# An antibody Fv against PqqD

The target is coenzyme PQQ synthesis protein D (PqqD) from Clostridium, possibly a single domain of it: MEFQNQQLVKWECNNWYIREDKLIQICTQDGGSVILNPVFSNIWVNINYEITLEELWNKVKDSVTWNQFENTIEELKLYNLIYIIDVEDEFNLIFG

The starting binder is an antibody Fv: VH: EVQLVESGPSLVKPSQTLSLTCSVTGDSITINKWNWIRKFPGNKLEFMGYIKHKDKTFYKPSLKSRISITRDTSKNQYFLQLNSVTAEDTATYYCARDANGDGYLGAGLLYWGQGTSVTVSS VL: DIQMTQTTSSLSASLGDGITISCRASQDVILLLNWYQQKPDGTVKLLIYYGSLLLSGVPSRFSGSGSGTDYSLTISNLEQEDIATYFCQQNLDDVRTFGGGTKLEIK

Folding the sequences together gives this model.
Amino acid sequence: MEFQNQQLVKWECNNWYIREDKLIQICTQDGGSVILNPVFSNIWVNINYEITLEELWNKVKDSVTWNQFENTIEELKLYNLIYIIDVEDEFNLIFG
Amino acid sequence: EVQLVESGPSLVKPSQTLSLTCSVTGDSITINKWNWIRKFPGNKLEFMGYIKHKDKTFYKPSLKSRISITRDTSKNQYFLQLNSVTAEDTATYYCARDANGDGYLGAGLLYWGQGTSVTVSS
Amino acid sequence: DIQMTQTTSSLSASLGDGITISCRASQDVILLLNWYQQKPDGTVKLLIYYGSLLLSGVPSRFSGSGSGTDYSLTISNLEQEDIATYFCQQNLDDVRTFGGGTKLEIK
């Protein structure tokens, strides 16, 4: 596990809902949508607007493997559904 | 529409390297997972590996010592090299892309090429 | 590797019938289970993802069910175009393993 700095994970898209099948559906700004698989959906809901990457891992580690977690974070970030910021960088944006 | 087309030799001699190309149109290979799958005589499918963002690769452990998957983003192509082939590597080889970005994340293999038949024989 | 077993290697059925194809995983795959159709000409299509969800454009006579280690593909009201080999595939880990396939023929 490489948590070198305290990093915050934040939802980039806040327009989403839990489907009847319990999967997450995210409605993108371009009018499209994305359905997350069961692993992605589990991790997504545990973000709850924002959370540190370490806290998120600790919440899901009994239900997903590290590989699944890392892949989920990478894919969500790649498709602009979440973003990650160092706590130090966020401090600088507010007080810098 | 996304299209994948496999190309390469149909006959390779034992102990040589099998090299195949997947040419992609309708999508950029810089994102997603770009897979190689093969189908043996007898209709068994085997996942071989993929390449994804930042040239990260994953290989089936039993193939890891012999396989290499690379890409050329300027040509929108990705490649399979399988070293030290034997008759057991005779198969139809497919390239395939995950369904990511088409309304799904973490789903199955949505786009497949038509496959290219490769025989390993003396 | 997660082993995927389709015990029935071939089925023969009549037009208009319903059939069910079974797939068993060697461990719980938590609905990360896909179904593919391979037509005789070699083309492959994803039909079902996440255990039971139909891909857009797939006829509603196809349905997927199951959980844990046991999954099924059901095709109702069989049509000539359904002649194909059907594969299950787990997507839980990076080594994406397939079942041995079930060949469907219309008699």

Nothing here is measured; every structure and outcome is a computed prediction. Numbering runs sequentially along each chain. Binder residues are marked heavy or light, and all others belong to the target.

The site includes a strand carrying V34, I35 and L36, the adjoining stretch from N37 to F40, and a helical face with polar N71, acidic E74 and E75, and hydrophobic L78 and Y79. At the start, heavy CDR3 pairs with the strand, heavy CDR1 and CDR2 face the helix, and the light chain covers N37 and P38. Each variant is built on the best design so far, the incumbent, and compared with it.

## Light CDR3 and the heavy loops

What happens to binding with R to P at light position 96? It is predicted to improve, and this variant becomes the incumbent. Neither residue keeps a steady contact with the target, but nearby light D94 gains a hydrogen bond to N67. Proline restricts the backbone, so it may help indirectly by shaping the loop.

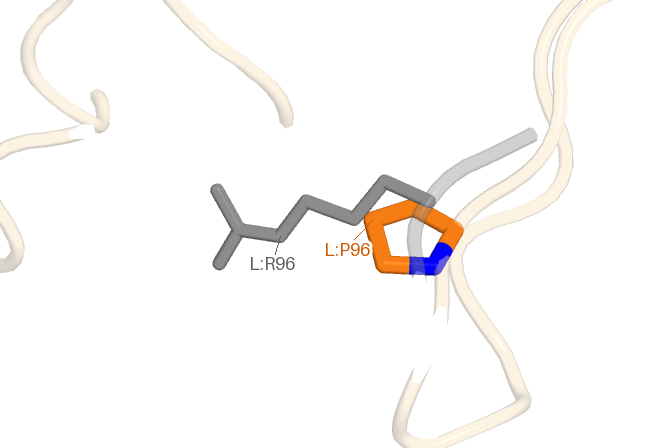
R to P at light position 96, old side chain gray and new orange, with no target residue (blue in the close-ups) near enough to draw. Dashes in these pictures mark polar contacts in a single prediction; the text follows the consensus of the predictions, so the two can differ.

Does a variant with I to Y at heavy position 31, K to D at heavy 56, N to V at heavy 100 and D to S at light 94 bind more tightly or more loosely? Far more loosely, by prediction. No reliable pose emerges, so the new contacts are unknown. In the incumbent, heavy I31 rests on L78 and Y79, heavy K56 forms a salt bridge with E74, heavy N100 hydrogen-bonds to E75, and light D94 to N67. An acid facing E74 and a valine unable to bond with E75 are plausible liabilities, though neither is isolated.

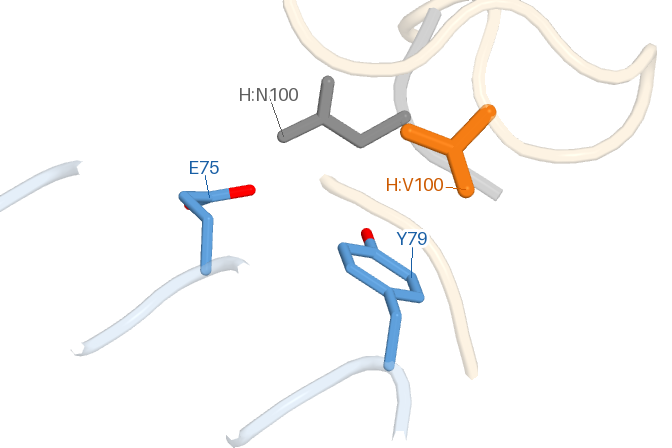
N to V at heavy position 100, with target E75 and Y79.

Does L to N at heavy position 105 leave binding unchanged? No, predicted binding falls sharply. Leucine nestles among V34, L36, F40 and Y79 while its backbone pairs with I35 and N37. Asparagine loses L36, Y79 and the I35 bond, although heavy N32 gains a hydrogen bond to Y79. The side chains are similar in size, which suggests that this hydrophobic pocket tolerates a polar amide poorly.

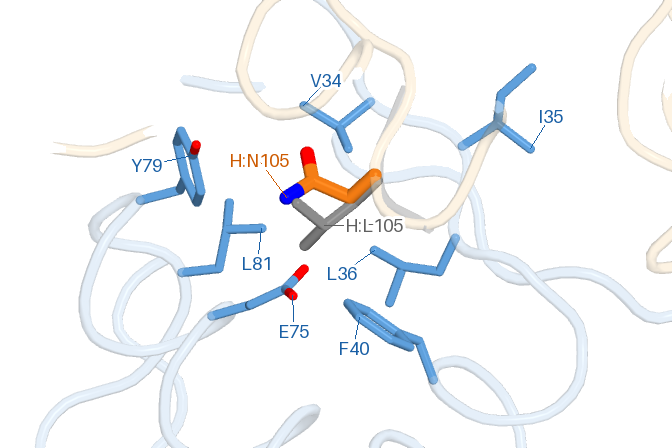
L to N at heavy position 105, with target V34, I35, L36, F40 and Y79 among its neighbors.

What is the verdict on K to F at heavy position 33? Favorable: modelled binding is stronger, and the substitution is kept. Lysine hydrogen-bonds to N71 and forms a salt bridge with E75, whereas phenylalanine lies against both. Heavy Y50 gains hydrogen bonds to N67 and N71, and heavy K56 a salt bridge with E70, while heavy I31 loses Y79 and heavy H53 loses L78. The ring may seat the loops better on the helix while avoiding the cost of stripping water from a lysine.

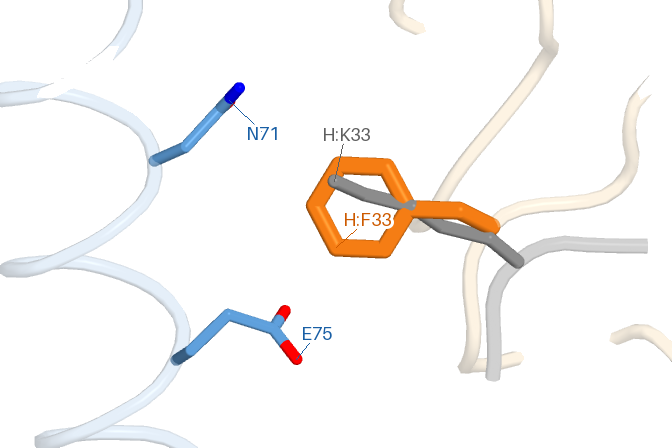
K to F at heavy position 33, with target N71 and E75.

## The light chain beside the strand

With I to V at heavy position 31, F to L at heavy 33, L to F at light 53 and L to Q at light 92, is binding tightened or loosened? Greatly loosened, in the model. Light F53 makes fuller contact with R19, D21 and L23, heavy V31 still meets L78, and light Q92 keeps the backbone bond to Q68. However, heavy L33 loses N71 and only grazes E75, and light I30 leaves P38. Losing the ring at heavy 33 is a reasonable suspect, but the other substitutions may contribute.

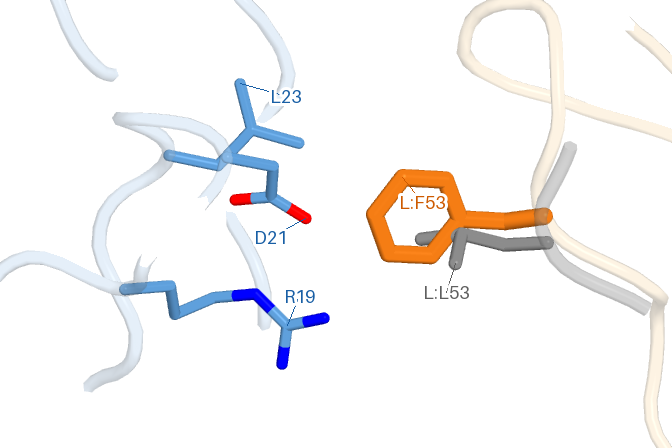
L to F at light position 53, with target R19, D21 and L23.

What happens if we go with V to I at light position 29? Predicted binding is roughly unchanged, and the incumbent stays. Neither side chain steadily touches the target. Light Y50 gains contact with P38 but loses its bond to I35, while light I30 loses P38 and light L32 loses N37.

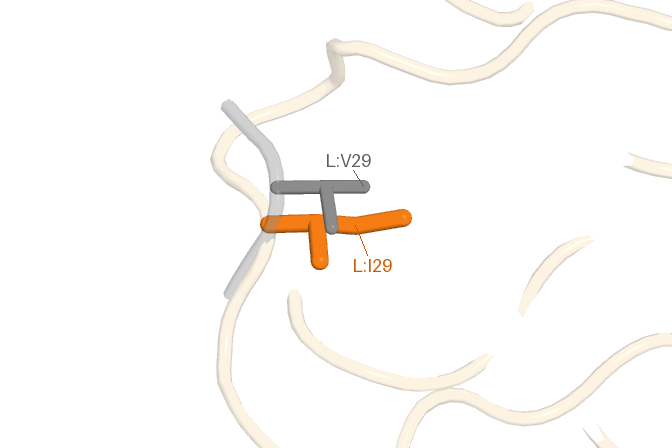
V to I at light position 29, with no target residue close enough to show.

Is binding tighter or looser when V to I at light position 29 comes with Y to F at light 50, L to N at light 92 and V to T at light 95? Tighter, by prediction, and all four are carried forward. Light F50 still covers L23, I35, L36 and N37, without tyrosine's hydrogen bonds to the I35 and N37 backbone. Light N92 retains the backbone bond to Q68, and light 29 and 95 have no lasting target contact. The hydroxyl seems dispensable here, but the contacts do not explain the gain.

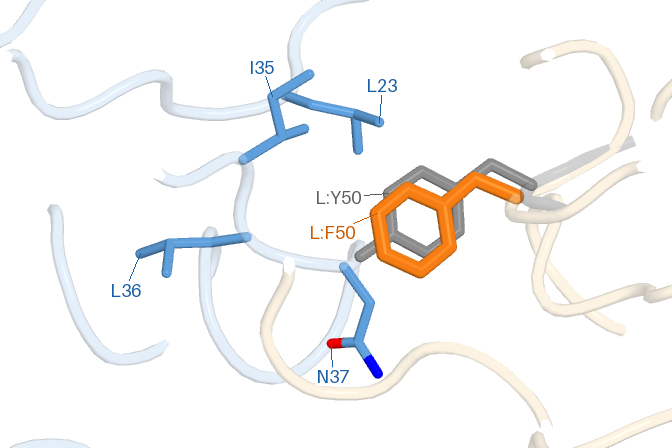
Y to F at light position 50, with target L23, I35, L36 and N37.

## The helical face and the patch around P38

Does Y to R at heavy position 50 leave binding unchanged? No, computed binding drops a long way. Tyrosine hydrogen-bonds to N71, whereas arginine finds no stable partner. Heavy F33 also loses N71 and heavy K56 no longer lies against E74; new hydrogen bonds to Y79 and Q68 elsewhere do not compensate. Acids on the helix are apparently not enough to make a positive charge useful at this position.

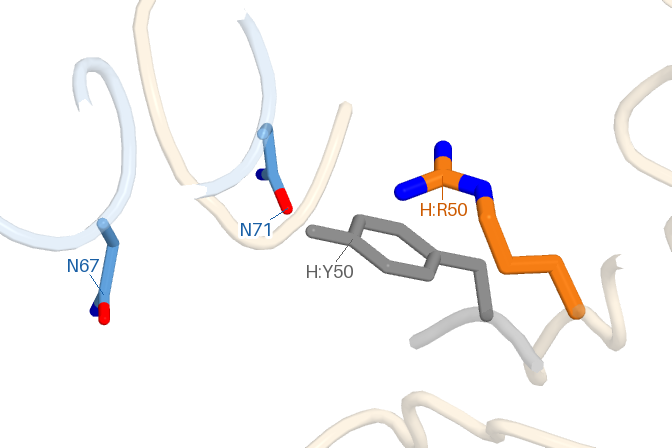
Y to R at heavy position 50, with target N67 and N71.

What is the verdict on N to H at heavy position 32, G to S at heavy 103, L to F at light 31 and L to D at light 32? Indifferent: no real change is predicted, and none is kept. Heavy 32 still skims Y79, and heavy S103 preserves the backbone pairing with I35. Light 31 trades a faint touch on P38 for one on D21, and light D32 holds P38 but loses N37. Elsewhere, light D94 gains a bond to N67 and heavy K56 loses packing with E74, so small effects may cancel.

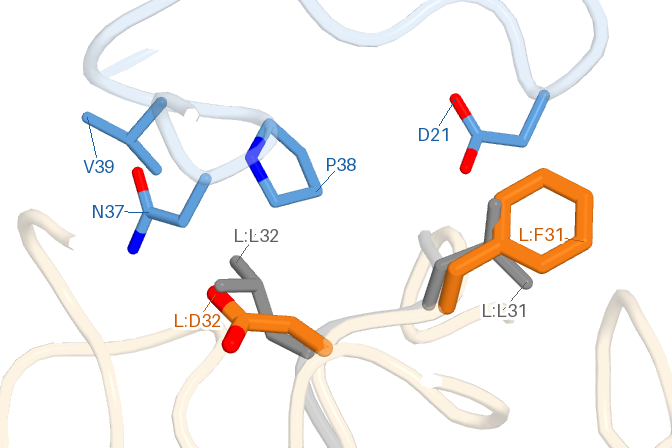
L to D at light position 32 and L to F at light 31, with target D21, N37, P38 and V39.

With F to Y at heavy position 33, K to R at heavy 52, F to I at heavy 58 and D to E at light 93, is binding tightened or loosened? Loosened, the prediction suggests. Heavy R52 keeps lysine's links to N71 and E74 and adds a salt bridge with E75. Heavy Y33 keeps E75 but loses N71, while heavy 58 and light 93 remain marginal. Packing also disappears between heavy K56 and E74, and between light D94 and T65. These losses may outweigh the added salt bridge, though no single substitution can be blamed.

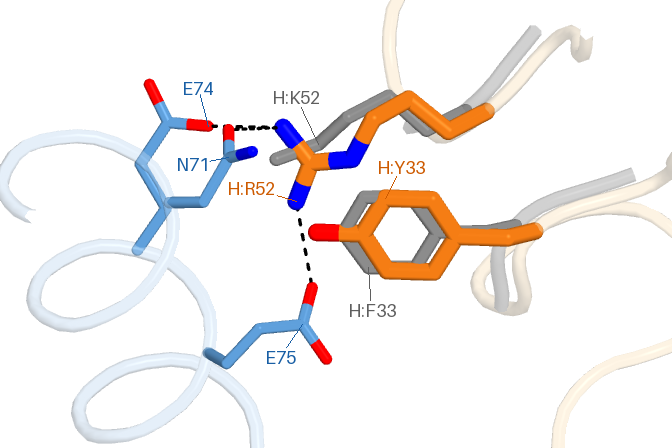
K to R at heavy position 52 and F to Y at heavy 33, with target N71, E74 and E75.

## Heavy CDR3 and the surrounding rim

What happens to binding with A to G at heavy position 99? It is predicted to weaken. Neither residue holds a target contact, and heavy N32 and the heavy G101 backbone even gain hydrogen bonds to Y79. The contacts leave the loss unexplained; glycine may make the loop more flexible and costlier to order.

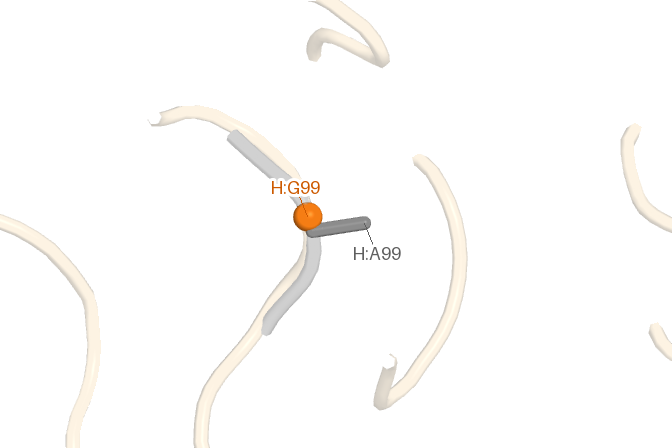
A to G at heavy position 99, with no target residue within drawing range.

Does the variant with L to G at light position 31 bind more tightly or more loosely? Neither; it is expected to bind about as well, and the incumbent stands. Leucine only brushes P38 and glycine has no steady contact, so this side chain probably contributes little.

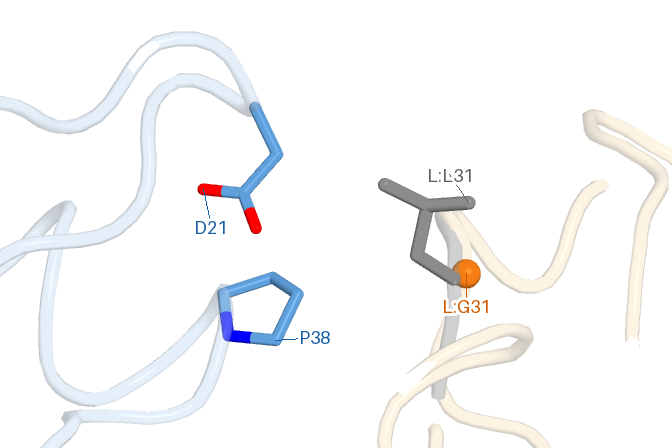
L to G at light position 31, with target D21 and P38.

Does N to E at light position 92 leave binding unchanged? Yes, essentially unchanged in the model, so asparagine stays. Both residues bond to Q68 through the backbone, as leucine and glutamine do here, which may explain why the new charge matters little.

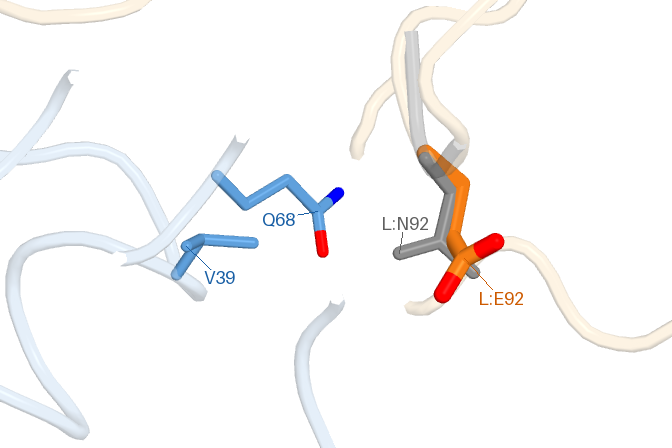
N to E at light position 92, with target V39 and Q68.

What is the verdict on G to S at heavy position 106? Unfavorable: predicted binding is weaker. Serine keeps the backbone bond to N37, adds a side-chain bond to it, and presses against N37 and F40. The added contacts do not account for the decline. Perhaps the loop needs glycine's small size or its unusual backbone angles.

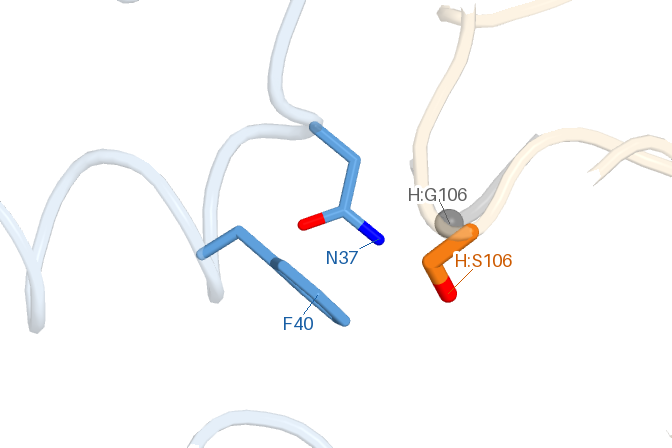
G to S at heavy position 106, with target N37 and F40.

With L to W at light position 32, is binding tightened or loosened? Loosened, as computed. Leucine sits against N37 and P38, while tryptophan keeps N37 and exchanges P38 for V39. The large ring may fit poorly over P38, which the smaller aspartate in the earlier variant still reaches.

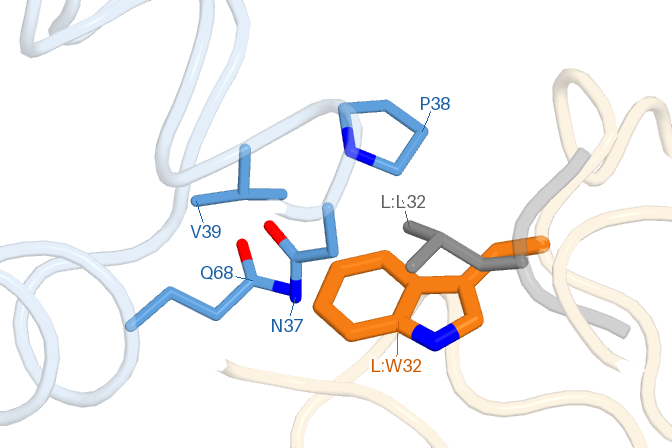
L to W at light position 32, with target N37, P38, V39 and Q68.

What happens if we go with I to T at heavy position 31? Very little is predicted to change, and isoleucine remains. Both side chains lean on L78, suggesting that a smaller branched residue is enough for this contact.

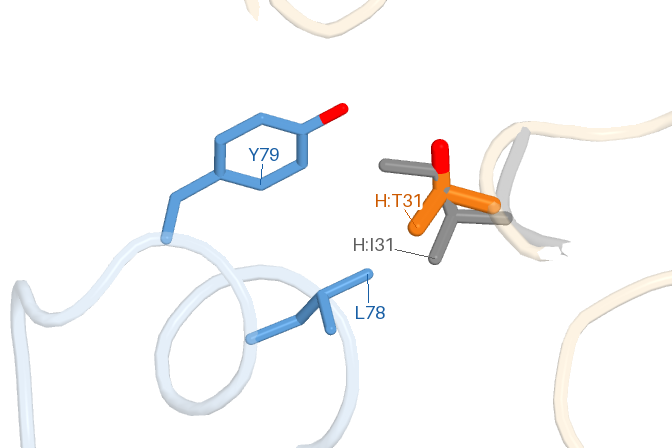
I to T at heavy position 31, with target L78 and Y79.

## The whole interface

The best design overall carries K to F at heavy position 33, together with V to I at light 29, Y to F at light 50, L to N at light 92, V to T at light 95 and R to P at light 96. Its predicted binding is far better than the starting design's, and its interface is modelled with confidence.

Its sequence is: VH: EVQLVESGPSLVKPSQTLSLTCSVTGDSITINFWNWIRKFPGNKLEFMGYIKHKDKTFYKPSLKSRISITRDTSKNQYFLQLNSVTAEDTATYYCARDANGDGYLGAGLLYWGQGTSVTVSS VL: DIQMTQTTSSLSASLGDGITISCRASQDIILLLNWYQQKPDGTVKLLIYFGSLLLSGVPSRFSGSGSGTDYSLTISNLEQEDIATYFCQQNNDDTPTFGGGTKLEIK

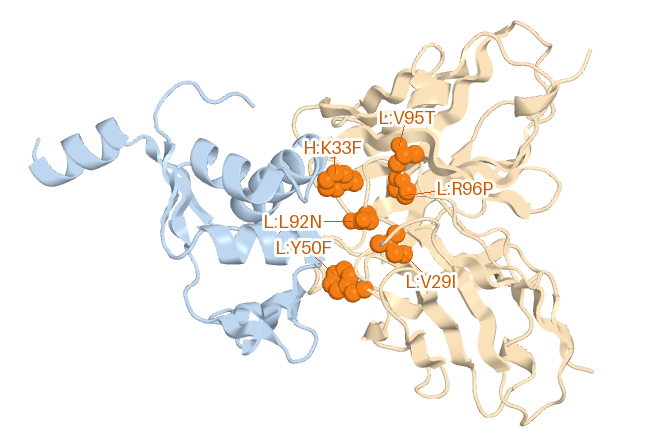
The final complex, with the target pale blue, the binder pale orange and side chains that differ from the start as orange spheres.

Along the strand, the predictions favor backbone pairing by heavy CDR3, with hydrophobic leucine at heavy 105, glycine at heavy 106 and alanine at heavy 99. Beside it, the favored design has an aromatic ring at light 50 and a modestly sized residue at light 32.

On the helix, the predictions favor phenylalanine at heavy 33 and a hydrogen-bonding tyrosine at heavy 50. Lysines at heavy 52 and 56 and asparagine at heavy 100 meet the target's acids, although none is tested alone. Proline at light 96 appears to help indirectly, while heavy 31, light 31 and light 92 tolerate the single substitutions tried.

The predictions argue against a polar residue at heavy 105, arginine at heavy 50, a bulky ring at light 32, and moving glycine into heavy 99 or out of heavy 106, even when the change adds hydrogen bonds.